User: The target is a competence protein from Bacillaceae. Where does this nanobody sit on it?

Target: MKKECILNKYIANERTMTIMPMEAIEYGTVVKEVDRTVYVKETPFDIIKENLLIGGSDFDGRRRSITYKLGMQKRLPMPINPPRNIYAFPTHAPRQFHCQWIFTEHIDHIHPVKHNKKFKSAIIFKNGEKIFTEVSPYILETQIIKSWRVRKSMEDRKDIRQ

Starting nanobody: DVQLVESGGGLVQPGGSLRLSCAASGFTFSDYAMGWFRQAPGKEREFIGAIRRTLGETYYAVSEKGRFTISRDNSKNTLYLQMNSLRPEDTAVYYCAATDKISVRLSGLKLYDYWGQGTLVTVSS

Here is the predicted structure of the unmutated complex.
Amino acid sequence: MKKECILNKYIANERTMTIMPMEAIEYGTVVKEVDRTVYVKETPFDIIKENLLIGGSDFDGRRRSITYKLGMQKRLPMPINPPRNIYAFPTHAPRQFHCQWIFTEHIDHIHPVKHNKKFKSAIIFKNGEKIFTEVSPYILETQIIKSWRVRKSMEDRKDIRQ
Amino acid sequence: DVQLVESGGGLVQPGGSLRLSCAASGFTFSDYAMGWFRQAPGKEREFIGAIRRTLGETYYAVSEKGRFTISRDNSKNTLYLQMNSLRPEDTAVYYCAATDKISVRLSGLKLYDYWGQGTLVTVSS
Repeated sequence: MKKECILNKYIANERTMTIMPMEAIEYGTVVKEVDRTVYVKETPFDIIKENLLIGGSDFDGRRRSITYKLGMQKRLPMPINPPRNIYAFPTHAPRQFHCQWIFTEHIDHIHPVKHNKKFKSAIIFKNGEKIFTEVSPYILETQIIKSWRVRKSMEDRKDIRQ
Repeated sequence: DVQLVESGGGLVQPGGSLRLSCAASGFTFSDYAMGWFRQAPGKEREFIGAIRRTLGETYYAVSEKGRFTISRDNSKNTLYLQMNSLRPEDTAVYYCAATDKISVRLSGLKLYDYWGQGTLVTVSS
């Protein structure tokens, strides 16, 4: 039986698989961790922005840096906590209501959903759980490619932190 | 009726080059990621590299970096492996494989649903 938890603030961690919008009056976000579900009042984008601030950065500064270094423009993957290998990519523009944040270390695979006009992809996590998204497999694969490039750019700088 | 048919194998001298082809049918080629694997006698099947359906992004096993080039031609439903500077240890049966799944890592054998029957490459004097 899966644990459920309510938190006022959410800090992404090694167990965080996805941060998703929730259509409920009381909560803006449902977070799926490997072994629990967390409900949070704030929106997914607010959670991401706060996590970046705690880590000493801000969203717009991170966005500009990634664009400058890597030439990326849209749906930018975010290095939430690079030393702990915590990276996430958005499925949509971050300000869009339906935007989900997917934590790349937890992805096992993604496959197309062919019989459902609403959902185009299923994301399968390493613990066997899945979520559905309206975002095409093409877009999700592009996000995986971008996430790998962002991670690589952060790893190239780890000599400074030794 | 999915088919993957490798061709272009044969005998080549050390230092030589070969280009392998994999002709695909029975599925929408552009929707699939494609991989190359090989199996030397008495050894396990090993990953060489792969090409994603998106942006033509390629990934190679660390040991093969720089000698092998993977490409695809969606108009011909064909995957290619260009092998240069061949060595006797490259002697193996070469397989192409296909998947419509997306993964962070493309090297896993279980990712691929369809496999060719292989083409033999022998590198010897």

Advisor: It covers a target helix, Pro137 to Arg149, and a neighboring strand, Asp108 to Pro112. The binder's CDR2 loop meets the helix, while CDR3 lies along the strand. Numbering is sequential along each chain. Structures and outcomes alike are computed, with no lab measurement behind them.

User: What do R52F and D100G do?

Advisor: The variant ranks lower. Binder Phe52 still rests against target Glu141 and Ile145 but cannot form arginine's salt bridge to Glu141, and binder Gly100 loses touch with target Pro112. Either loss could matter.

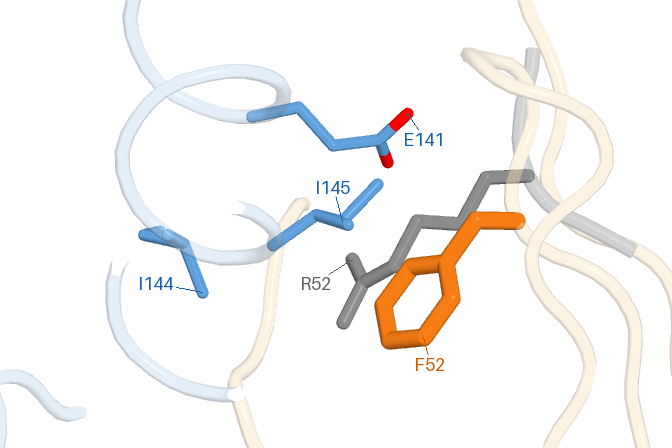
R52F beside target Glu141 and Ile145, with the old side chain gray, the new one orange and target residues blue. The close-ups each come from a single predicted structure, whose polar contacts are dashed; the text follows the consensus of the predictions, so the two can differ.

User: And R52S with D100G?

Advisor: Computed binding goes down sharply, and no reliable pose emerges. Since D100G is shared with the previous variant, serine appears worse than phenylalanine here, perhaps because it gives up bulk against the helix as well as charge.

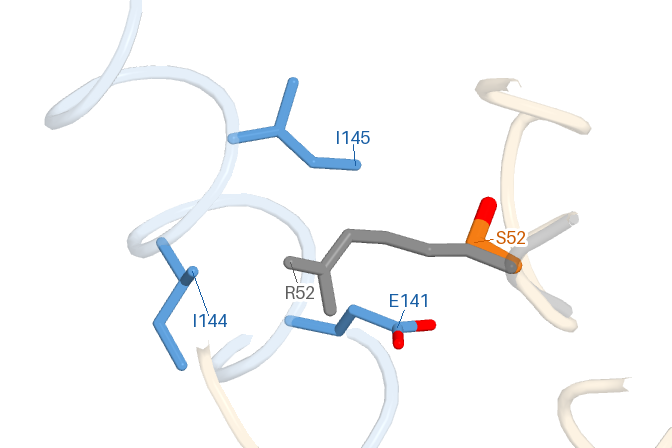
R52S overlaid on the earlier pose, near target Glu141 and Ile145.

User: What about R52K with T54N?

Advisor: It ranks far lower, with its placement uncertain. Lysine keeps the charge but lacks arginine's broad hydrogen-bonding tip. Asparagine may be too polar to replace binder Thr54, which nestles among target Tyr138, Glu141, Thr142 and Ile145.

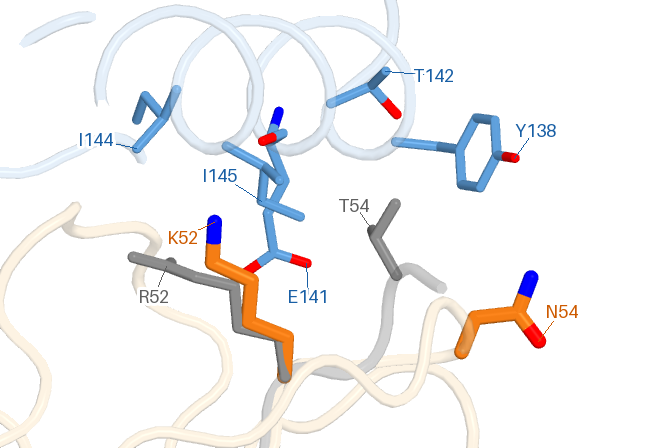
T54N and R52K overlaid on the earlier pose, near target Tyr138, Glu141 and Ile145.

User: In CDR3, how do K101E and I102L fare?

Advisor: They are predicted to diminish binding greatly, leaving no trustworthy pose. Originally, binder Lys101 touches target His109, and binder Ile102 fits against target Ile110, Pro137 and Glu141. Reversed charge or altered branching could disturb this stretch.

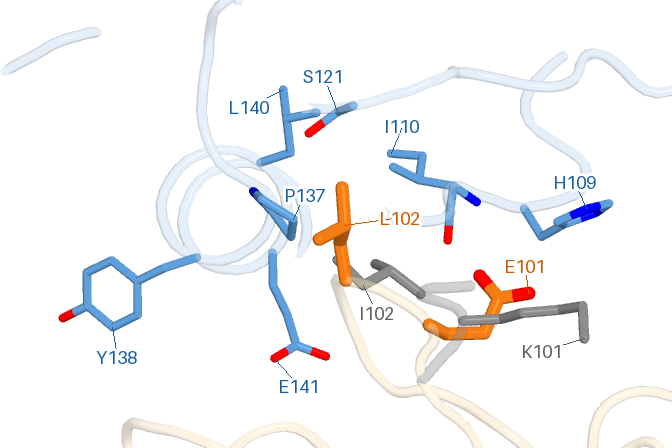
I102L and K101E overlaid on the earlier pose, near target His109, Ile110 and Pro137.

User: E57R with D100N?

Advisor: Computed binding goes down steeply, and the new contacts cannot be trusted. Arginine probably turns binder Glu57's salt bridge with target Arg149 into repulsion, though D100N also removes a charge beside target Pro112.

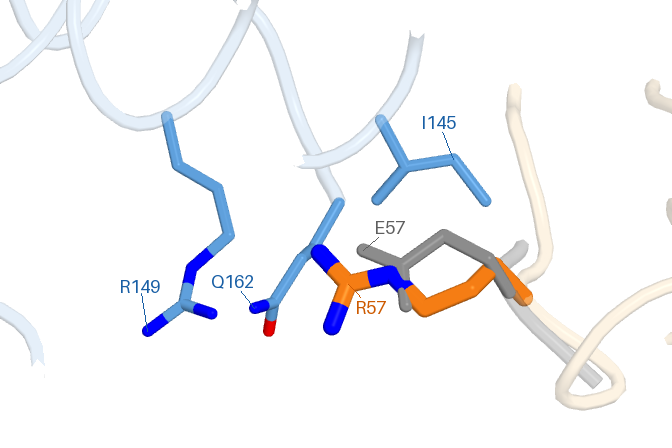
E57R near target Ile145 and Arg149.

User: What if R52K accompanies V104Y?

Advisor: That variant ranks far lower and finds no dependable placement. Tyrosine may crowd the spot where binder Val104 meets target Ile144, while lysine may pair less well with target Glu141.

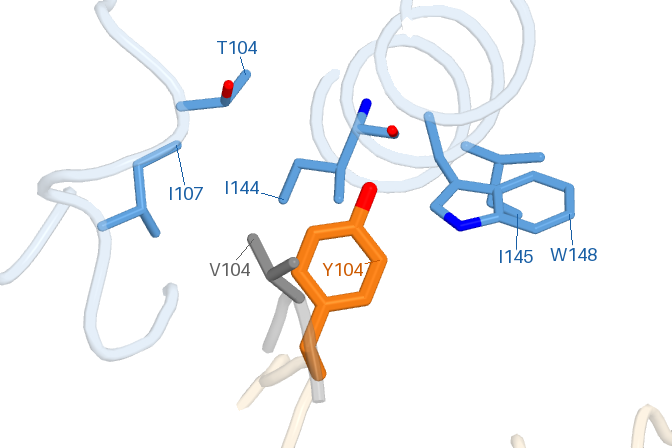
V104Y near target Ile107, Ile144 and Trp148.

User: R52T and S103T?

Advisor: Together they are predicted to diminish binding severely, with the pose unresolved. Threonine cannot replace binder Arg52's salt bridge, and an extra methyl might hinder the hydrogen bond from binder position 103 to target Asp108's backbone.

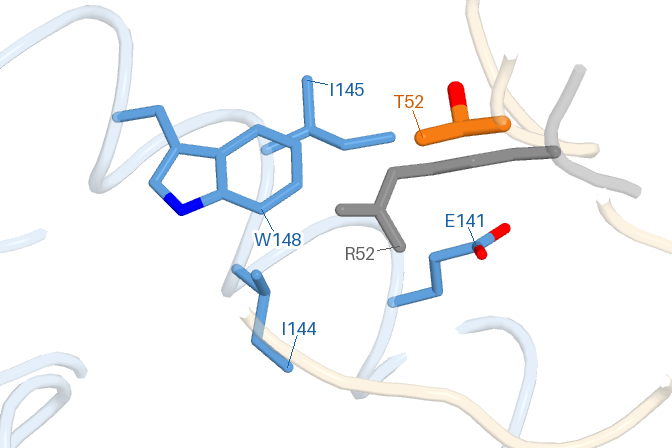
R52T near target Glu141, Ile145 and Trp148.

User: How about T54I and K101T?

Advisor: Computed binding goes down. Binder Ile54 keeps threonine's packing partners but loses its hydrogen bonds to target Glu141. Binder Thr101 leaves target His109 and only grazes target Ile110. Binder Val104 gains a backbone hydrogen bond with target Asp108, so the contacts give no clear cause.

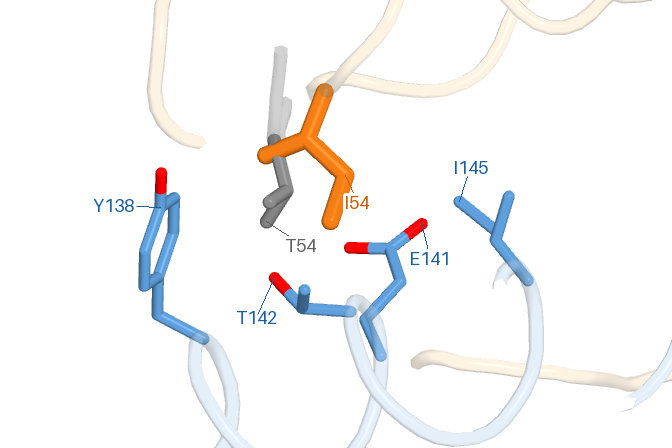
T54I among target Tyr138, Glu141, Thr142 and Ile145.

User: R53N with I102K?

Advisor: This ranks far lower, without a credible pose. Asparagine cannot keep binder Arg53's salt bridge to target Glu141, and lysine would bring charge against nonpolar target Ile110 and Pro137. Both are plausible costs.

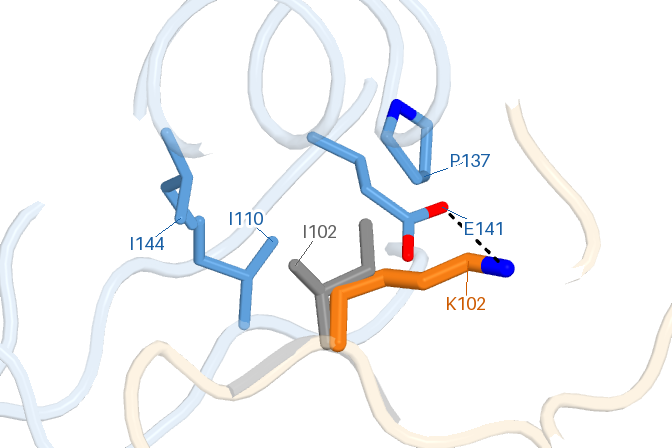
I102K near target Ile110, Pro137 and Glu141.

User: R52F with L55F?

Advisor: Computed binding goes down a long way, and the docking is uncertain. Binder position 52 again loses its charge, while a ring replaces binder Leu55, which lay against target Ile145. Their separate effects are unknown.

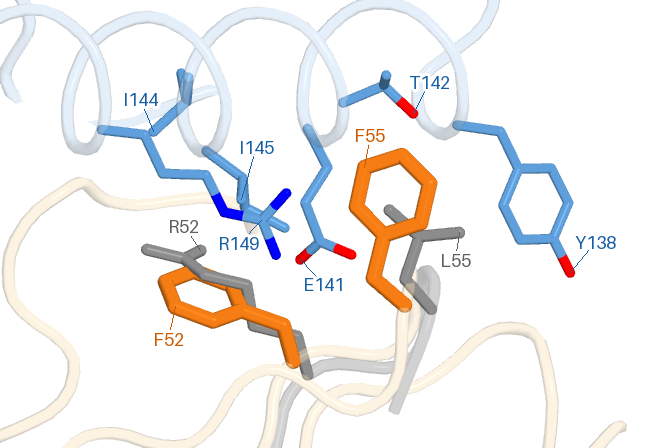
R52F and L55F near target Glu141, Thr142 and Ile145.

User: L55M and E57Y?

Advisor: The pair ranks lower, so the starting nanobody remains the current lead. Binder Met55 touches target Thr142 instead of Ile145. Binder Tyr57 still meets target Ile145 but gives up the salt bridge to target Arg149, a likely cost.

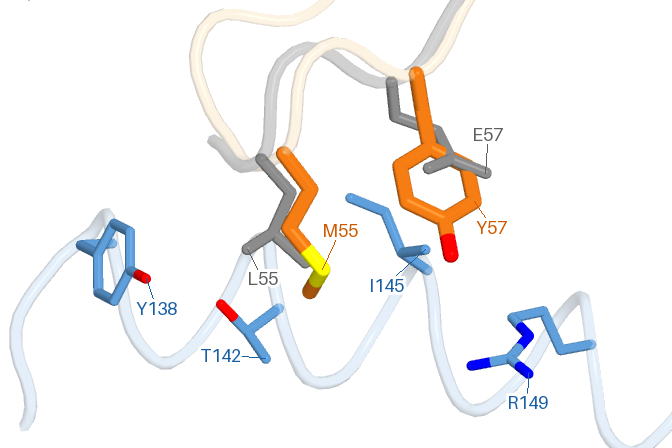
E57Y and L55M near target Thr142, Ile145 and Arg149.

User: T54V with I102V?

Advisor: These substitutions are predicted to boost binding, and both carry forward into the current lead. Binder Val54 keeps threonine's shape, packing and backbone hydrogen bond but drops the hydroxyl, which may suit nearby target Tyr138 and Ile145. Binder Val102 preserves isoleucine's contacts, including backbone pairing with target Ile110. Binder Arg53 adds a backbone hydrogen bond to target Glu141, and binder Lys101 moves from target His109 to His111. Neither substitution can be credited alone.

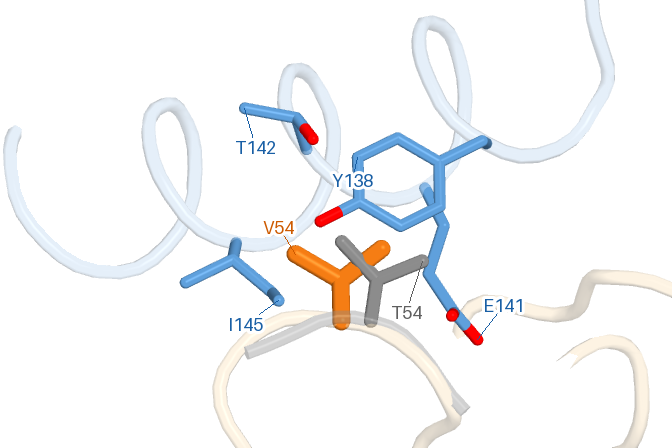
T54V among target Tyr138, Glu141, Thr142 and Ile145.

User: On that design, what do R52F and V102D do?

Advisor: Computed binding goes down sharply, with no reliable placement. Besides the loss of binder Arg52's charge, aspartate would put a negative group beside nonpolar target Ile110 and acidic Glu141, probably a poor match for both.

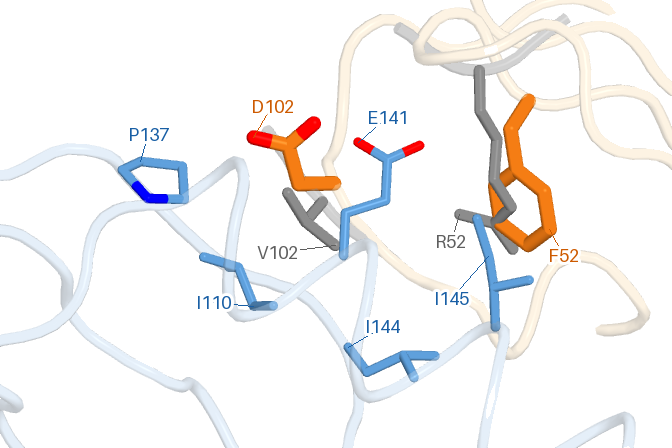
V102D and R52F near target Ile110, Pro137 and Glu141.

User: L55F with G108R?

Advisor: The variant ranks higher and becomes the current lead. Neither binder Leu55 nor Gly108 has a steady contact in its parent. Now binder Phe55 lies against target Thr142 and Ile145, and CDR3's Arg108 forms a salt bridge with target Asp108. Binder Arg52 and Val104 also reach target Trp148, although Val104 leaves target Ile144 and binder Val54 and Ser103 lose hydrogen bonds. Added packing and charge pairing may both contribute.

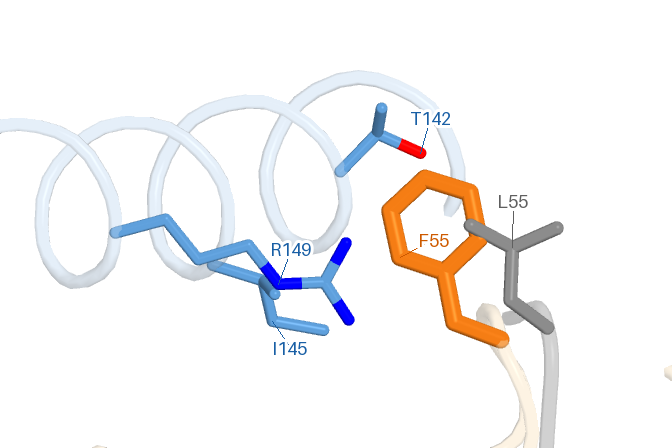
L55F near target Thr142, Ile145 and Arg149.

User: R53K and F55D?

Advisor: They are predicted to diminish binding greatly. Binder Lys53 still touches target Glu141 but loses the salt bridge and the contact with target Tyr138. Binder Asp55 makes no lasting contact where the ring covered target Thr142 and Ile145. Positive charge alone seems insufficient to reproduce arginine's interactions.

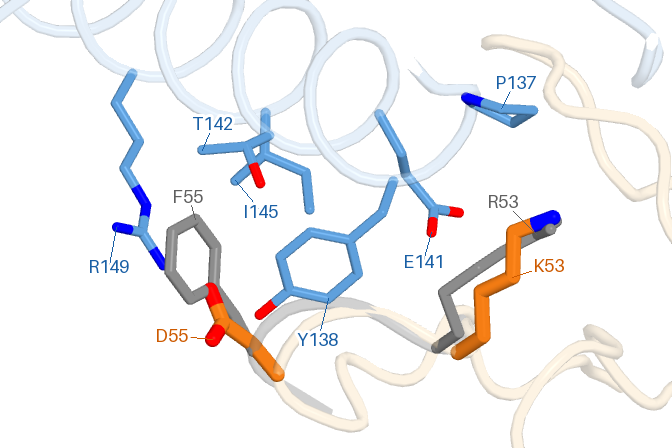
R53K and F55D near target Tyr138, Glu141 and Ile145.

User: V54Y with V102F?

Advisor: It ranks far lower, and the pose shifts. Binder Tyr54 loses target Thr142 and Ile145. Binder Phe102 keeps its backbone pairing but trades target Pro137 for Ile144 and Ile145. The rings are probably too large for the spaces the valines fill.

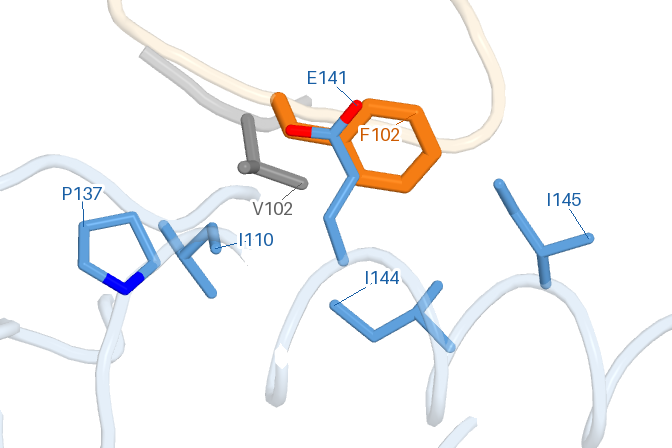
V102F near target Ile110, Pro137, Ile144 and Ile145.

User: A33I with S103L?

Advisor: Computed binding goes up, and both substitutions join the current lead. In CDR1, Ile33 reaches target Glu141, which alanine does not steadily touch. Binder Leu103, like the serine before it, only brushes target His109, but binder Leu111 now settles against that histidine. Extra packing may explain the gain, though each substitution's share is unknown.

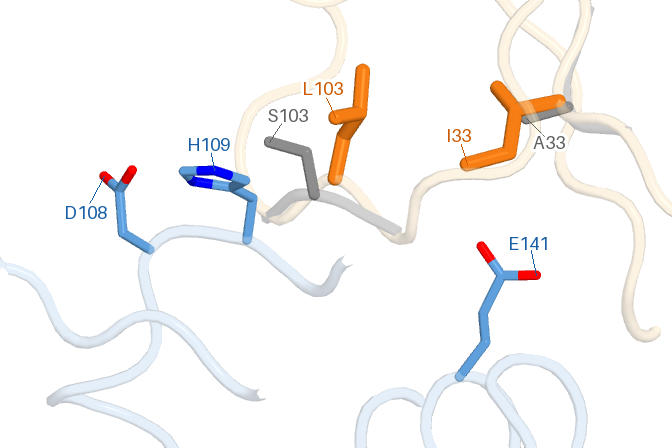
S103L and A33I near target Asp108, His109 and Glu141.

User: Which design is best overall?

Advisor: The one carrying A33I, T54V, L55F, I102V, S103L and G108R. It ranks far higher than the start, and its interface is predicted with confidence.

Final nanobody: DVQLVESGGGLVQPGGSLRLSCAASGFTFSDYIMGWFRQAPGKEREFIGAIRRVFGETYYAVSEKGRFTISRDNSKNTLYLQMNSLRPEDTAVYYCAATDKVLVRLSRLKLYDYWGQGTLVTVSS

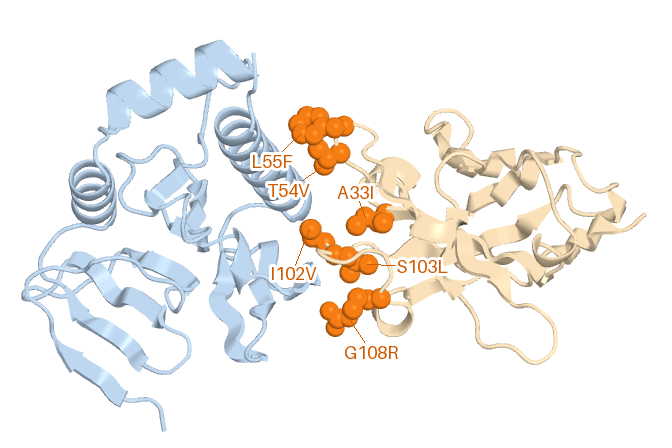
The final complex, with the target pale blue, the binder pale orange and side chains that differ from the start as orange spheres.

User: What does this target want from a binder?

Advisor: The predictions favor matched charges around closely fitted nonpolar side chains. Binder Arg52 and Arg53 pair with target Glu141, while binder Glu57, Asp100 and Arg108 pair with target Arg149, Lys114 and Asp108, respectively.

For packing, they favor compact valines at binder positions 54 and 102, the latter keeping its backbone bond to target Ile110. Binder Phe55 covers the helix, binder Val104 meets target Ile107 and Trp148, and binder Lys101 and Leu111 touch the strand's histidines. Isoleucine at binder position 33 is favored together with leucine at 103.

They disfavor variants that replace binder Arg52 or Arg53, even with lysine, remove the acid at 57, put charge at 55 or 102, or place rings at 54, 102 or 104. Because the substitutions come in pairs, these single-position preferences remain inferences.